# Mutations in an antibody Fv against a TusE/DsrC/DsvC family sulfur relay protein

Target, a bacterial TusE/DsrC/DsvC family sulfur relay protein: MPTIEHNGSSFTVDEDGFLTRGMEEWNEHWIDYVKGVEGIGDLTDEHRKVIDTLQDYYKKNGIAPMVRILSKTTGFPLKRIYELFPSGPGKGACKMAGLPKPTGCV

Starting Fv, numbered sequentially along each chain: VH: QVQLVQSGAEVKKPGSSVKVSCKASGGTFSDYYVSWVRQAPGQGLEWMGGIRPIFGTANYAQKFQGRVTITADESTSTAYMELSSLRSEDTAVYYCARTTFFTRWSGMDVWGQGTTVTVSS VL: QSVLTQPPSVSEAPRQRVTISCSGSSSNIGYRPVNWYQQLPGKAPKLLIYYSNNRASGVSDRFSGSKSGTSASLAISGLQSEDEADYYCAAVNVNTNDTVFGGGTQLTVL

In silico complex, binder last:
């Protein structure tokens, strides 16, 4: 599996760029790496709220939330979530949060 | 709802160690971050470090690196903070606190009642 | 000296509005969310504001937070005697990964 080096951290990723060990391998340098790859500008407190919400939901439920649940829990309209993460909640936000690749359509 | 209950007050001599416990109830202890924060008399809050109990990985403030050890026991839902080589400057109230989310960005939303540690000769 | 700078004390009359400032740097407030804590005398701190402008559960809408650049502000409107407390800002430092607190602000309601 490919290894990525970023800011002194080493990450093991799958062919779609998701952390193979998920949140266990996750740290804040992973955010900076994914930010660059996804072309996201300055990360804001709103981006961080989405990431925290995704991580918390996954820890409690063992799966990523549906986008409507993510919208309700963060308090952000769906449109805002896509503005924050142009690749969407699956490829963008879940990847940055260190969640496994979502199964099905997120 | 998560509640954090800490061990009782301690009086220690310089050069010794103290170990404070923090027991969680009413929630999933191992899923989040537990921090330790101290407050010397008349002073502000000072973060010492914390632990993610699910992974057993601890982080320490640079000031305390080498003197503090933070551990967790999932089976008893208890976190521990041990501070060694005590000095009079370590006299403080020691708090444990939980962050609702995996990260620490959202702050510490549940706090223990505090444990007074007095270091005197 | 605190990494985050707060005024040591502020005071204002009942029913008025007060703001408490918190000044940091690009390595903390400028890059990470700010959280605010209230500490009543003899009590553990209580989370008031998270993600810079979100009220914690059960916190009155008289409390609000804002952030601009490397500075943050806590506003308390309709001041009541129960608001007399110490107030702390906090953020995570991106370089050290430490949580850093302001020095605290003692609020007096005159």
């Amino acid at each position: 599996m490919p290894t990525i080096e970023h800011n002194g951290s080493s990450f093991t990723v799958d062919e779609d760029g998701f952390l193979t060990r998920g949140m266990e391998e996750w740290n804040e340098h992973w955010i900076d790496y994914v930010k660059g790859v996804e072309g996201i500008g300055d990360l804001t407190d709103e981006h961080r709220k989405v990431i925290d919400t995704l991580q918390d939901y996954y820890k409690k439920n063992g799966i990523a939330p549906m986008v409507r649940i993510l919208s309700k829990t963060t308090g952000f309209p769906l449109k805002r979530i896509y503005e924050l993460f142009p690749s969407g909640p699956g490829k963008g936000a879940c990847k940055m949060a260190g969640l496994p690749k979502p199964t099905g359509c997120v | 709802q998560v509640q954090l209950v800490q061990s009782g007050a301690e009086v220690k001599k310089p050069g010794s160690s103290v170990k404070v416990s923090c027991k969680a109830s009413g929630g999933t202890f191992s899923d989040y971050y537990v921090s330790w924060v101290r407050q010397a008399p008349g002073q502000g809050l000072e973060w010492m470090g914390g632990i993610r109990p699910i992974f057993g990985t601890a982080n320490y403030a640079q000031k305390f690196q080498g003197r503090v050890t933070i551990t967790a026991d999932e089976s008893t839902s208890t976190a521990y903070m041990e501070l060694s080589s005590l000095r009079s400057e370590d006299t403080a109230v020691y708090y444990c606190a939980r962050t609702t989310f995996f990260t620490r960005w959202s702050g510490m939303d549940v706090w223990g009642q505090g444990t007074t540690v007095t270091v005197s000769s | 000296q605190s990494v985050l700078t707060q005024p040591p004390s502020v005071s204002e009359a009942p029913r008025q509005r007060v703001t408490i400032s918190c000044s940091g740097s690009s390595s903390n407030i400028g890059y990470r969310p700010v959280n605010w804590y209230q500490q009543l005398p003899g009590k553990a701190p209580k989370l008031l504001i998270y993600y810079s402008n979100n009220r914690a559960s059960g916190v009155s809408d008289r409390f609000s937070g804002s952030k601009s650049g490397t500075s943050a502000s806590l506003a308390i409107s309709g001041l009541q005697s129960e608001d007399e407390a110490d107030y702390y800002c906090a953020a995570v430092n991106v370089n050290t990964n430490d949580t850093v607190f302001g020095g605290g602000t003692q609020l007096t309601v005159l």

All structures and binding effects described here were computed, not measured.

## VL V92Y

This mutation enlarged Val92 in CDR-L3, whose contacts were unknown because the starting design could not be placed reliably on the target. V92Y presumably made the binder inferior to the running best in predicted binding. Its placement was also uncertain, so no contact explained the decline.

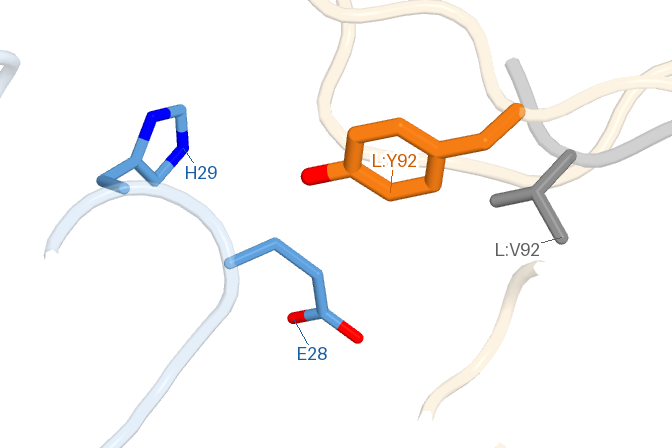
VL V92Y near target Glu28 and His29, with the old side chain gray, the new one orange and target residues blue. The close-ups each come from a single predicted structure, whose polar contacts are dashed; only those that persist from model to model count as bonds in the text.

## VH W105D and VL N54S

Trp105 in CDR-H3 became a small acid and Asn54 in CDR-L2 was shortened; neither had established contacts. This variant was predicted to bind more weakly than the running best. It too lacked a dependable binding mode, and the starting design stayed.

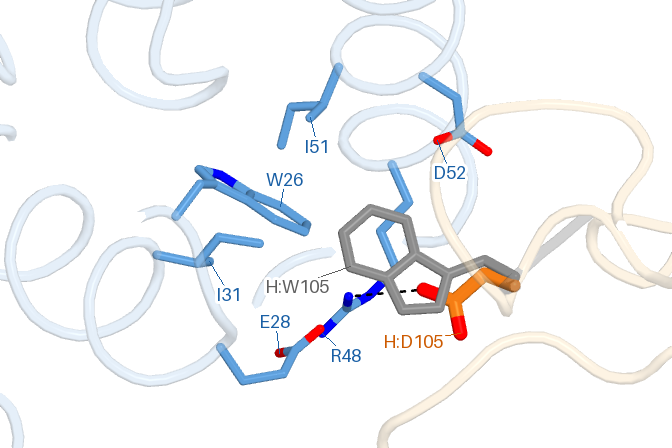
VH W105D near target Trp26, Glu28, Ile31, Arg48, Ile51 and Asp52.

## VH D31N, VL G30R and VL N54Q

These mutations fell in CDR-H1, CDR-L1 and CDR-L2, again without known contacts. Predicted affinity turned out much higher, and the variant became the running best.

A well-defined complex emerged. VH Asn31 lay against target Lys59 and hydrogen-bonded to it, VL Gln54 did likewise with target Lys49, and VL Arg30 formed a salt bridge with target Asp42. Polar partners for these charged residues plausibly anchored the Fv, though no mutation could be credited individually.

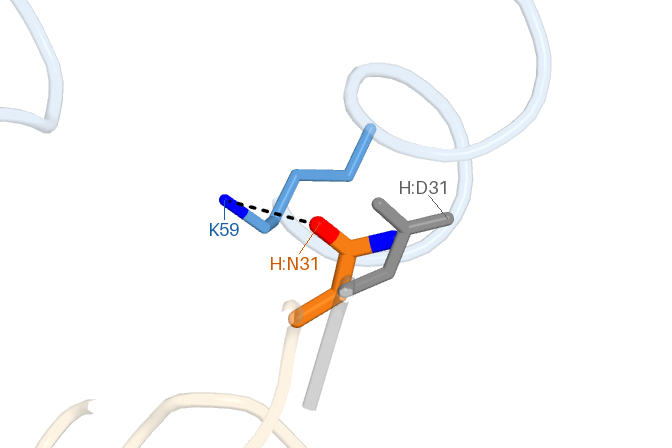
VH D31N beside target Lys59.

## VH N31R, VH I54R and VL Y51Q

VH Asn31 had hydrogen-bonded to target Lys59, which Ile54 in CDR-H2 only grazed. Tyr51 in CDR-L2 had rested against target Arg48, Lys49 and Asp52, hydrogen-bonding to the last. In the model, the variant appeared far worse at binding.

The defined pose disappeared. Arginines near Lys59 may have been repelled, and glutamine lacked tyrosine's broad ring; either could have contributed.

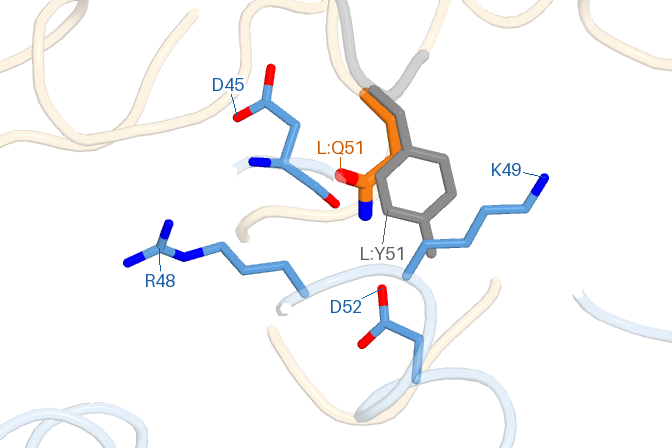
VL Y51Q, overlaid on the earlier pose, with target Asp45, Arg48, Lys49 and Asp52.

## VH F101L, VL R30G and VL V94I

VL Arg30 had paired with target Asp42, while Phe101 in CDR-H3 and Val94 in CDR-L3 had no consistent contacts. Per the model, these mutations probably lowered affinity sharply. No reliable complex remained. The missing salt bridge was one possible cause, altered loop shapes another.

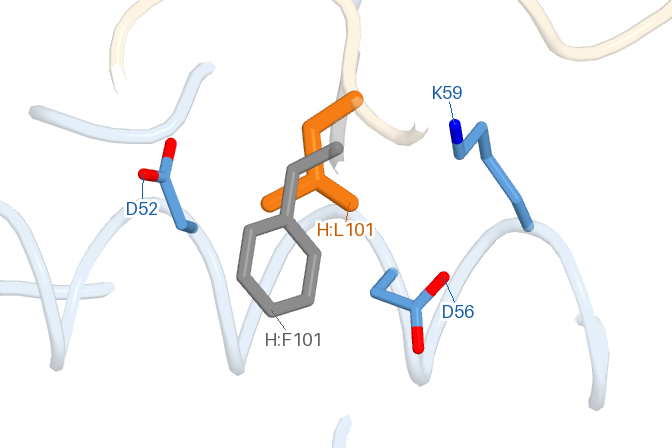
VH F101L near target Asp52, Asp56 and Lys59.

## VH N31K, VH Y32R and VH S106H

VH Asn31 had engaged target Lys59. VH Tyr32 and Ser106 had only brushed target Lys60 and Asp52, respectively. The variant was annotated as strongly affinity-lowering in the prediction, and its placement became uncertain. Added positive charge in CDR-H1, facing the target's lysines, was a likely liability, although S106H could also have mattered.

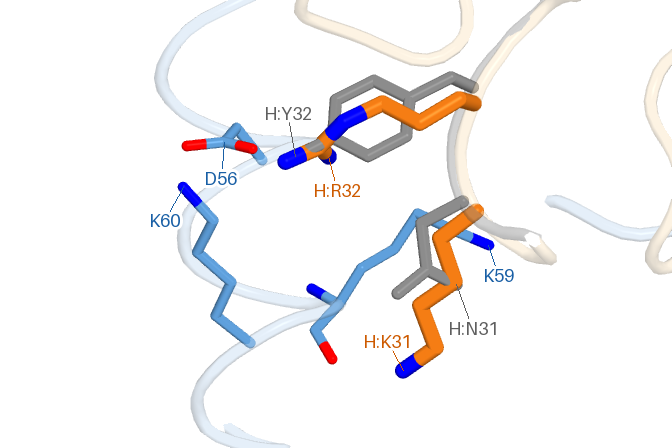
VH N31K and Y32R, overlaid on the earlier pose, with target Asp56, Lys59 and Lys60.

## VH N31P, VH F101D and VL Y31D

VH Asn31 had hydrogen-bonded to target Lys59, VL Tyr31 had made a backbone hydrogen bond with target Arg48, and VH Phe101 had no stable partner. In predicted binding, the variant was far inferior to the running best.

It had no credible pose. Proline could not reproduce the asparagine's hydrogen bond, and replacing both aromatics with acids may have unsettled their loops.

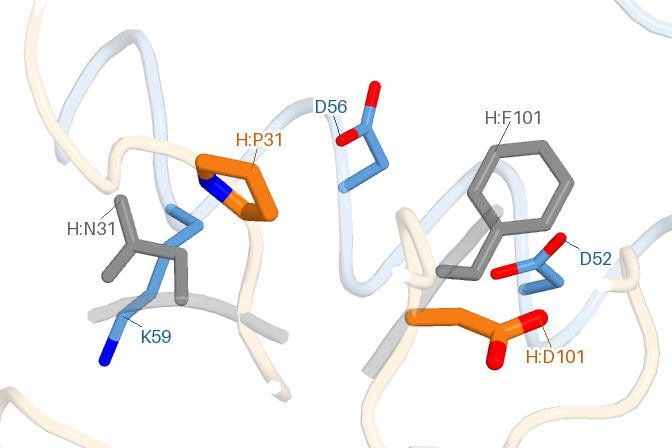
VH N31P and F101D near target Asp52, Asp56 and Lys59.

## VH F101R

Phe101, which made no persistent target contact, was now changed alone. This variant was predicted to bind much more weakly than the running best, and could not be placed with confidence.

Direct contacts did not explain this. Since the variants with leucine or aspartate here also fared badly, the ring may have supported the shape of CDR-H3.

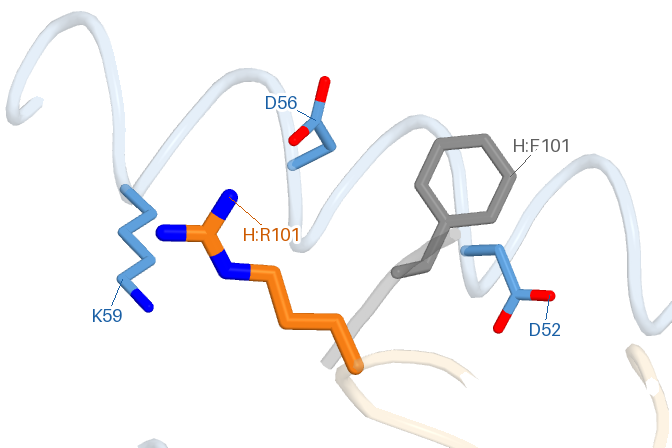
VH F101R near target Asp52, Asp56 and Lys59.

## VL V92Y and VL D98A

Neither CDR-L3 residue had touched the target consistently. Predicted affinity turned out higher, and both mutations were carried forward.

VL Tyr92 reached target Glu28, while VL Ala98 made no steady contact. The gain came despite losing the VH Asn31 hydrogen bond and VH Phe102 contact with target Lys59, along with the VL Arg30 salt bridge. Tyrosine's reach may have helped, as may removing an acid against this acid-rich surface. Because V92Y alone had hurt the starting design, any benefit apparently depended on the other mutations present.

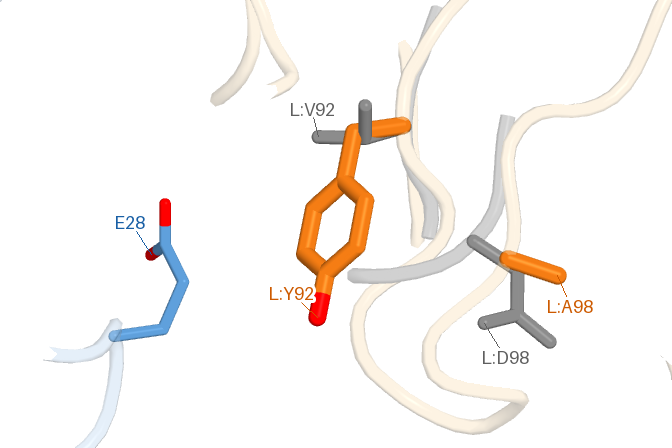
VL V92Y and D98A with target Glu28.

## VH R52K, VH T103D and VL Y92Q

VH Arg52 had lightly touched target Trp26. VH Thr103 had sat against target Trp26 and Asp52, hydrogen-bonding to the latter, and VL Tyr92 had met target Glu28. In the model, the variant appeared far worse at binding.

The pose was no longer dependable. Repulsion between VH Asp103 and target Asp52 was a plausible cause, but was not separated from the other changes.

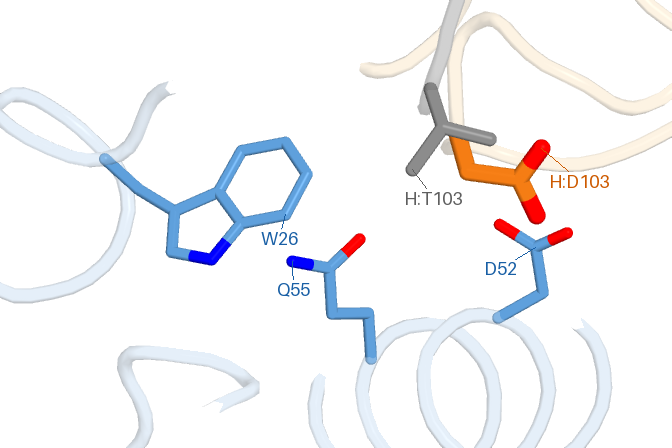
VH T103D, overlaid on the earlier pose, with target Trp26, Asp52 and Gln55.

## VH I54D

In the running best, this CDR-H2 isoleucine had no lasting target contact. Per the model, I54D probably boosted affinity, and it was kept.

VH Asp54 formed a salt bridge with target Lys59, and VH Arg52 gained a hydrogen bond to the backbone of target Trp26. Charge complementarity was the likely reason, consistent with the poor showing of the variant with arginine here.

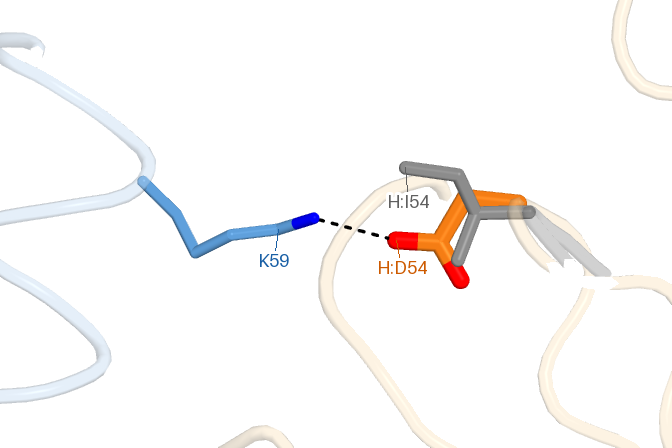
VH I54D beside target Lys59.

## VH F55Y

Phe55 in CDR-H2 had lain against target Met23 and Glu24. F55Y was annotated as affinity-lowering in the prediction and was not retained.

Tyrosine kept only the Glu24 contact. The hydrogen bonds from VH Arg52 to target Trp26 and from VL Tyr31 to target Asp42 also vanished. The added hydroxyl may have suited the nonpolar methionine poorly and shifted the Fv.

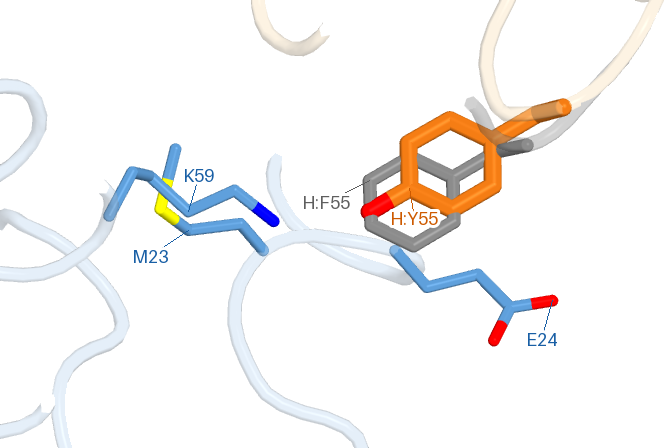
VH F55Y with target Met23, Glu24 and Lys59.

## VH W105M

Trp105 had nestled among target Trp26, Glu28, Ile31, Arg48, Ile51 and Asp52, hydrogen-bonding to Asp52. W105M presumably made the binder far inferior to the running best in predicted binding.

Methionine touched only Glu28. VH Thr103 lost its hold on target Asp52, and VL Tyr31 its hydrogen bond to target Asp42. A slender, flexible chain apparently could not replace the broad indole and its hydrogen-bond donor.

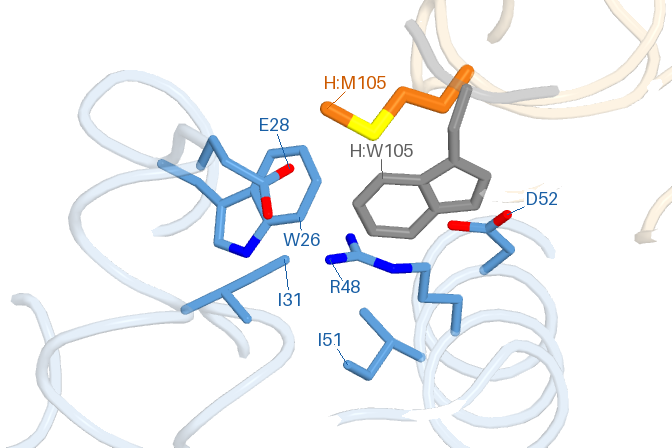
VH W105M among target Trp26, Glu28, Ile31, Arg48, Ile51 and Asp52.

## VH N31L, VH F101R and VH W105D

VH Asn31 had contacted target Lys59, VH Phe101 by now rested on target Asp52 and Asp56, and VH Trp105 filled the site just described. The variant was predicted to bind much more weakly than the running best.

No trustworthy pose survived. F101R and the loss of Trp105 had each been damaging alone, and VH Asp105 would have faced target Glu28 and Asp52. The effect of N31L could not be judged.

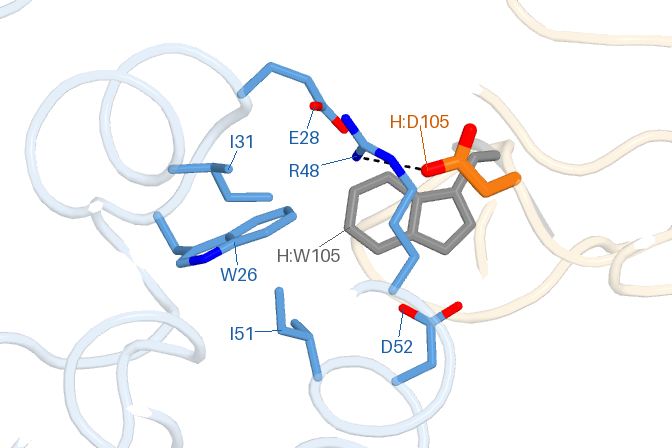
VH W105D among target Trp26, Glu28, Ile31, Arg48, Ile51 and Asp52.

## VH F102W and VL S52G

Phe102 in CDR-H3 had leaned on target Met23 and Trp26, and Ser52 in CDR-L2 had hydrogen-bonded to target Asp45. Predicted affinity turned out much lower.

VH Trp102 kept those partners and added target Gln55 and Lys59. VL Gly52 scarcely reached Asp45, though VL Lys67 gained close contact with it. The hydrogen bonds from VH Arg52 to target Trp26 and VL Tyr31 to target Asp42 were lost. The bulkier ring, the missing serine hydroxyl or both may have displaced the Fv.

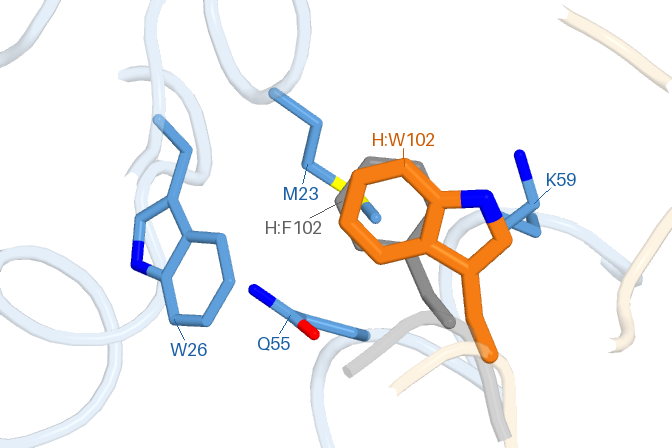
VH F102W with target Met23, Trp26, Gln55 and Lys59.

## The final design

The best design overall carried VH D31N and I54D with VL G30R, N54Q, V92Y and D98A. It had a confidently modelled interface and far better predicted binding than the start.

Final sequence: VH: QVQLVQSGAEVKKPGSSVKVSCKASGGTFSNYYVSWVRQAPGQGLEWMGGIRPDFGTANYAQKFQGRVTITADESTSTAYMELSSLRSEDTAVYYCARTTFFTRWSGMDVWGQGTTVTVSS VL: QSVLTQPPSVSEAPRQRVTISCSGSSSNIRYRPVNWYQQLPGKAPKLLIYYSNQRASGVSDRFSGSKSGTSASLAISGLQSEDEADYYCAAYNVNTNATVFGGGTQLTVL

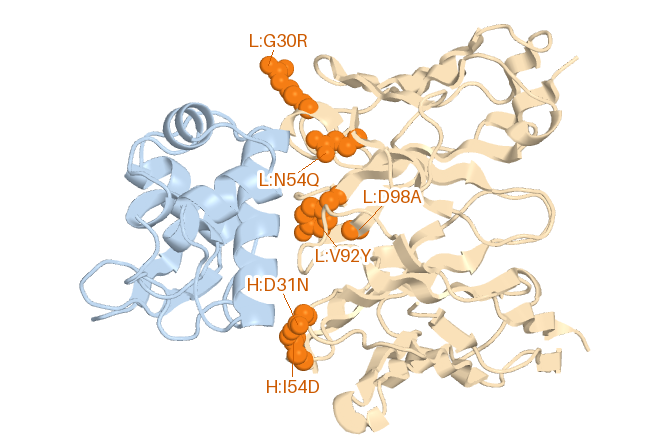
The final complex, with the target pale blue, the binder pale orange and side chains differing from the start as orange spheres.

## What the predictions favored

At the centre, the predictions favored tryptophan at VH 105, between target Trp26 and the helix bearing Arg48, Ile51 and Asp52. Target Asp52 accepted hydrogen bonds from neutral donors: VH Trp105, VH Thr103 and VL Tyr51. Phenylalanine suited VH 55 and 102, against target Met23, and VH 101, even when it made no steady contact.

Around this core, they favored complementary charges and polar groups. Target Lys59 paired with VH Asp54, Glu28 with VL Arg32, and Asp45 with VL Ser52 and framework Lys67. VL Gln54 hydrogen-bonded to target Lys49, and VL Tyr31 to target Asp42. Of these pairings, only VH Asp54 was tested alone.

Single mutations argued against methionine at VH 105, arginine at VH 101 and tyrosine at VH 55. Combined mutations suggested, less firmly, avoiding positive charge facing target Lys59 and Lys60, and acids beside target Asp52.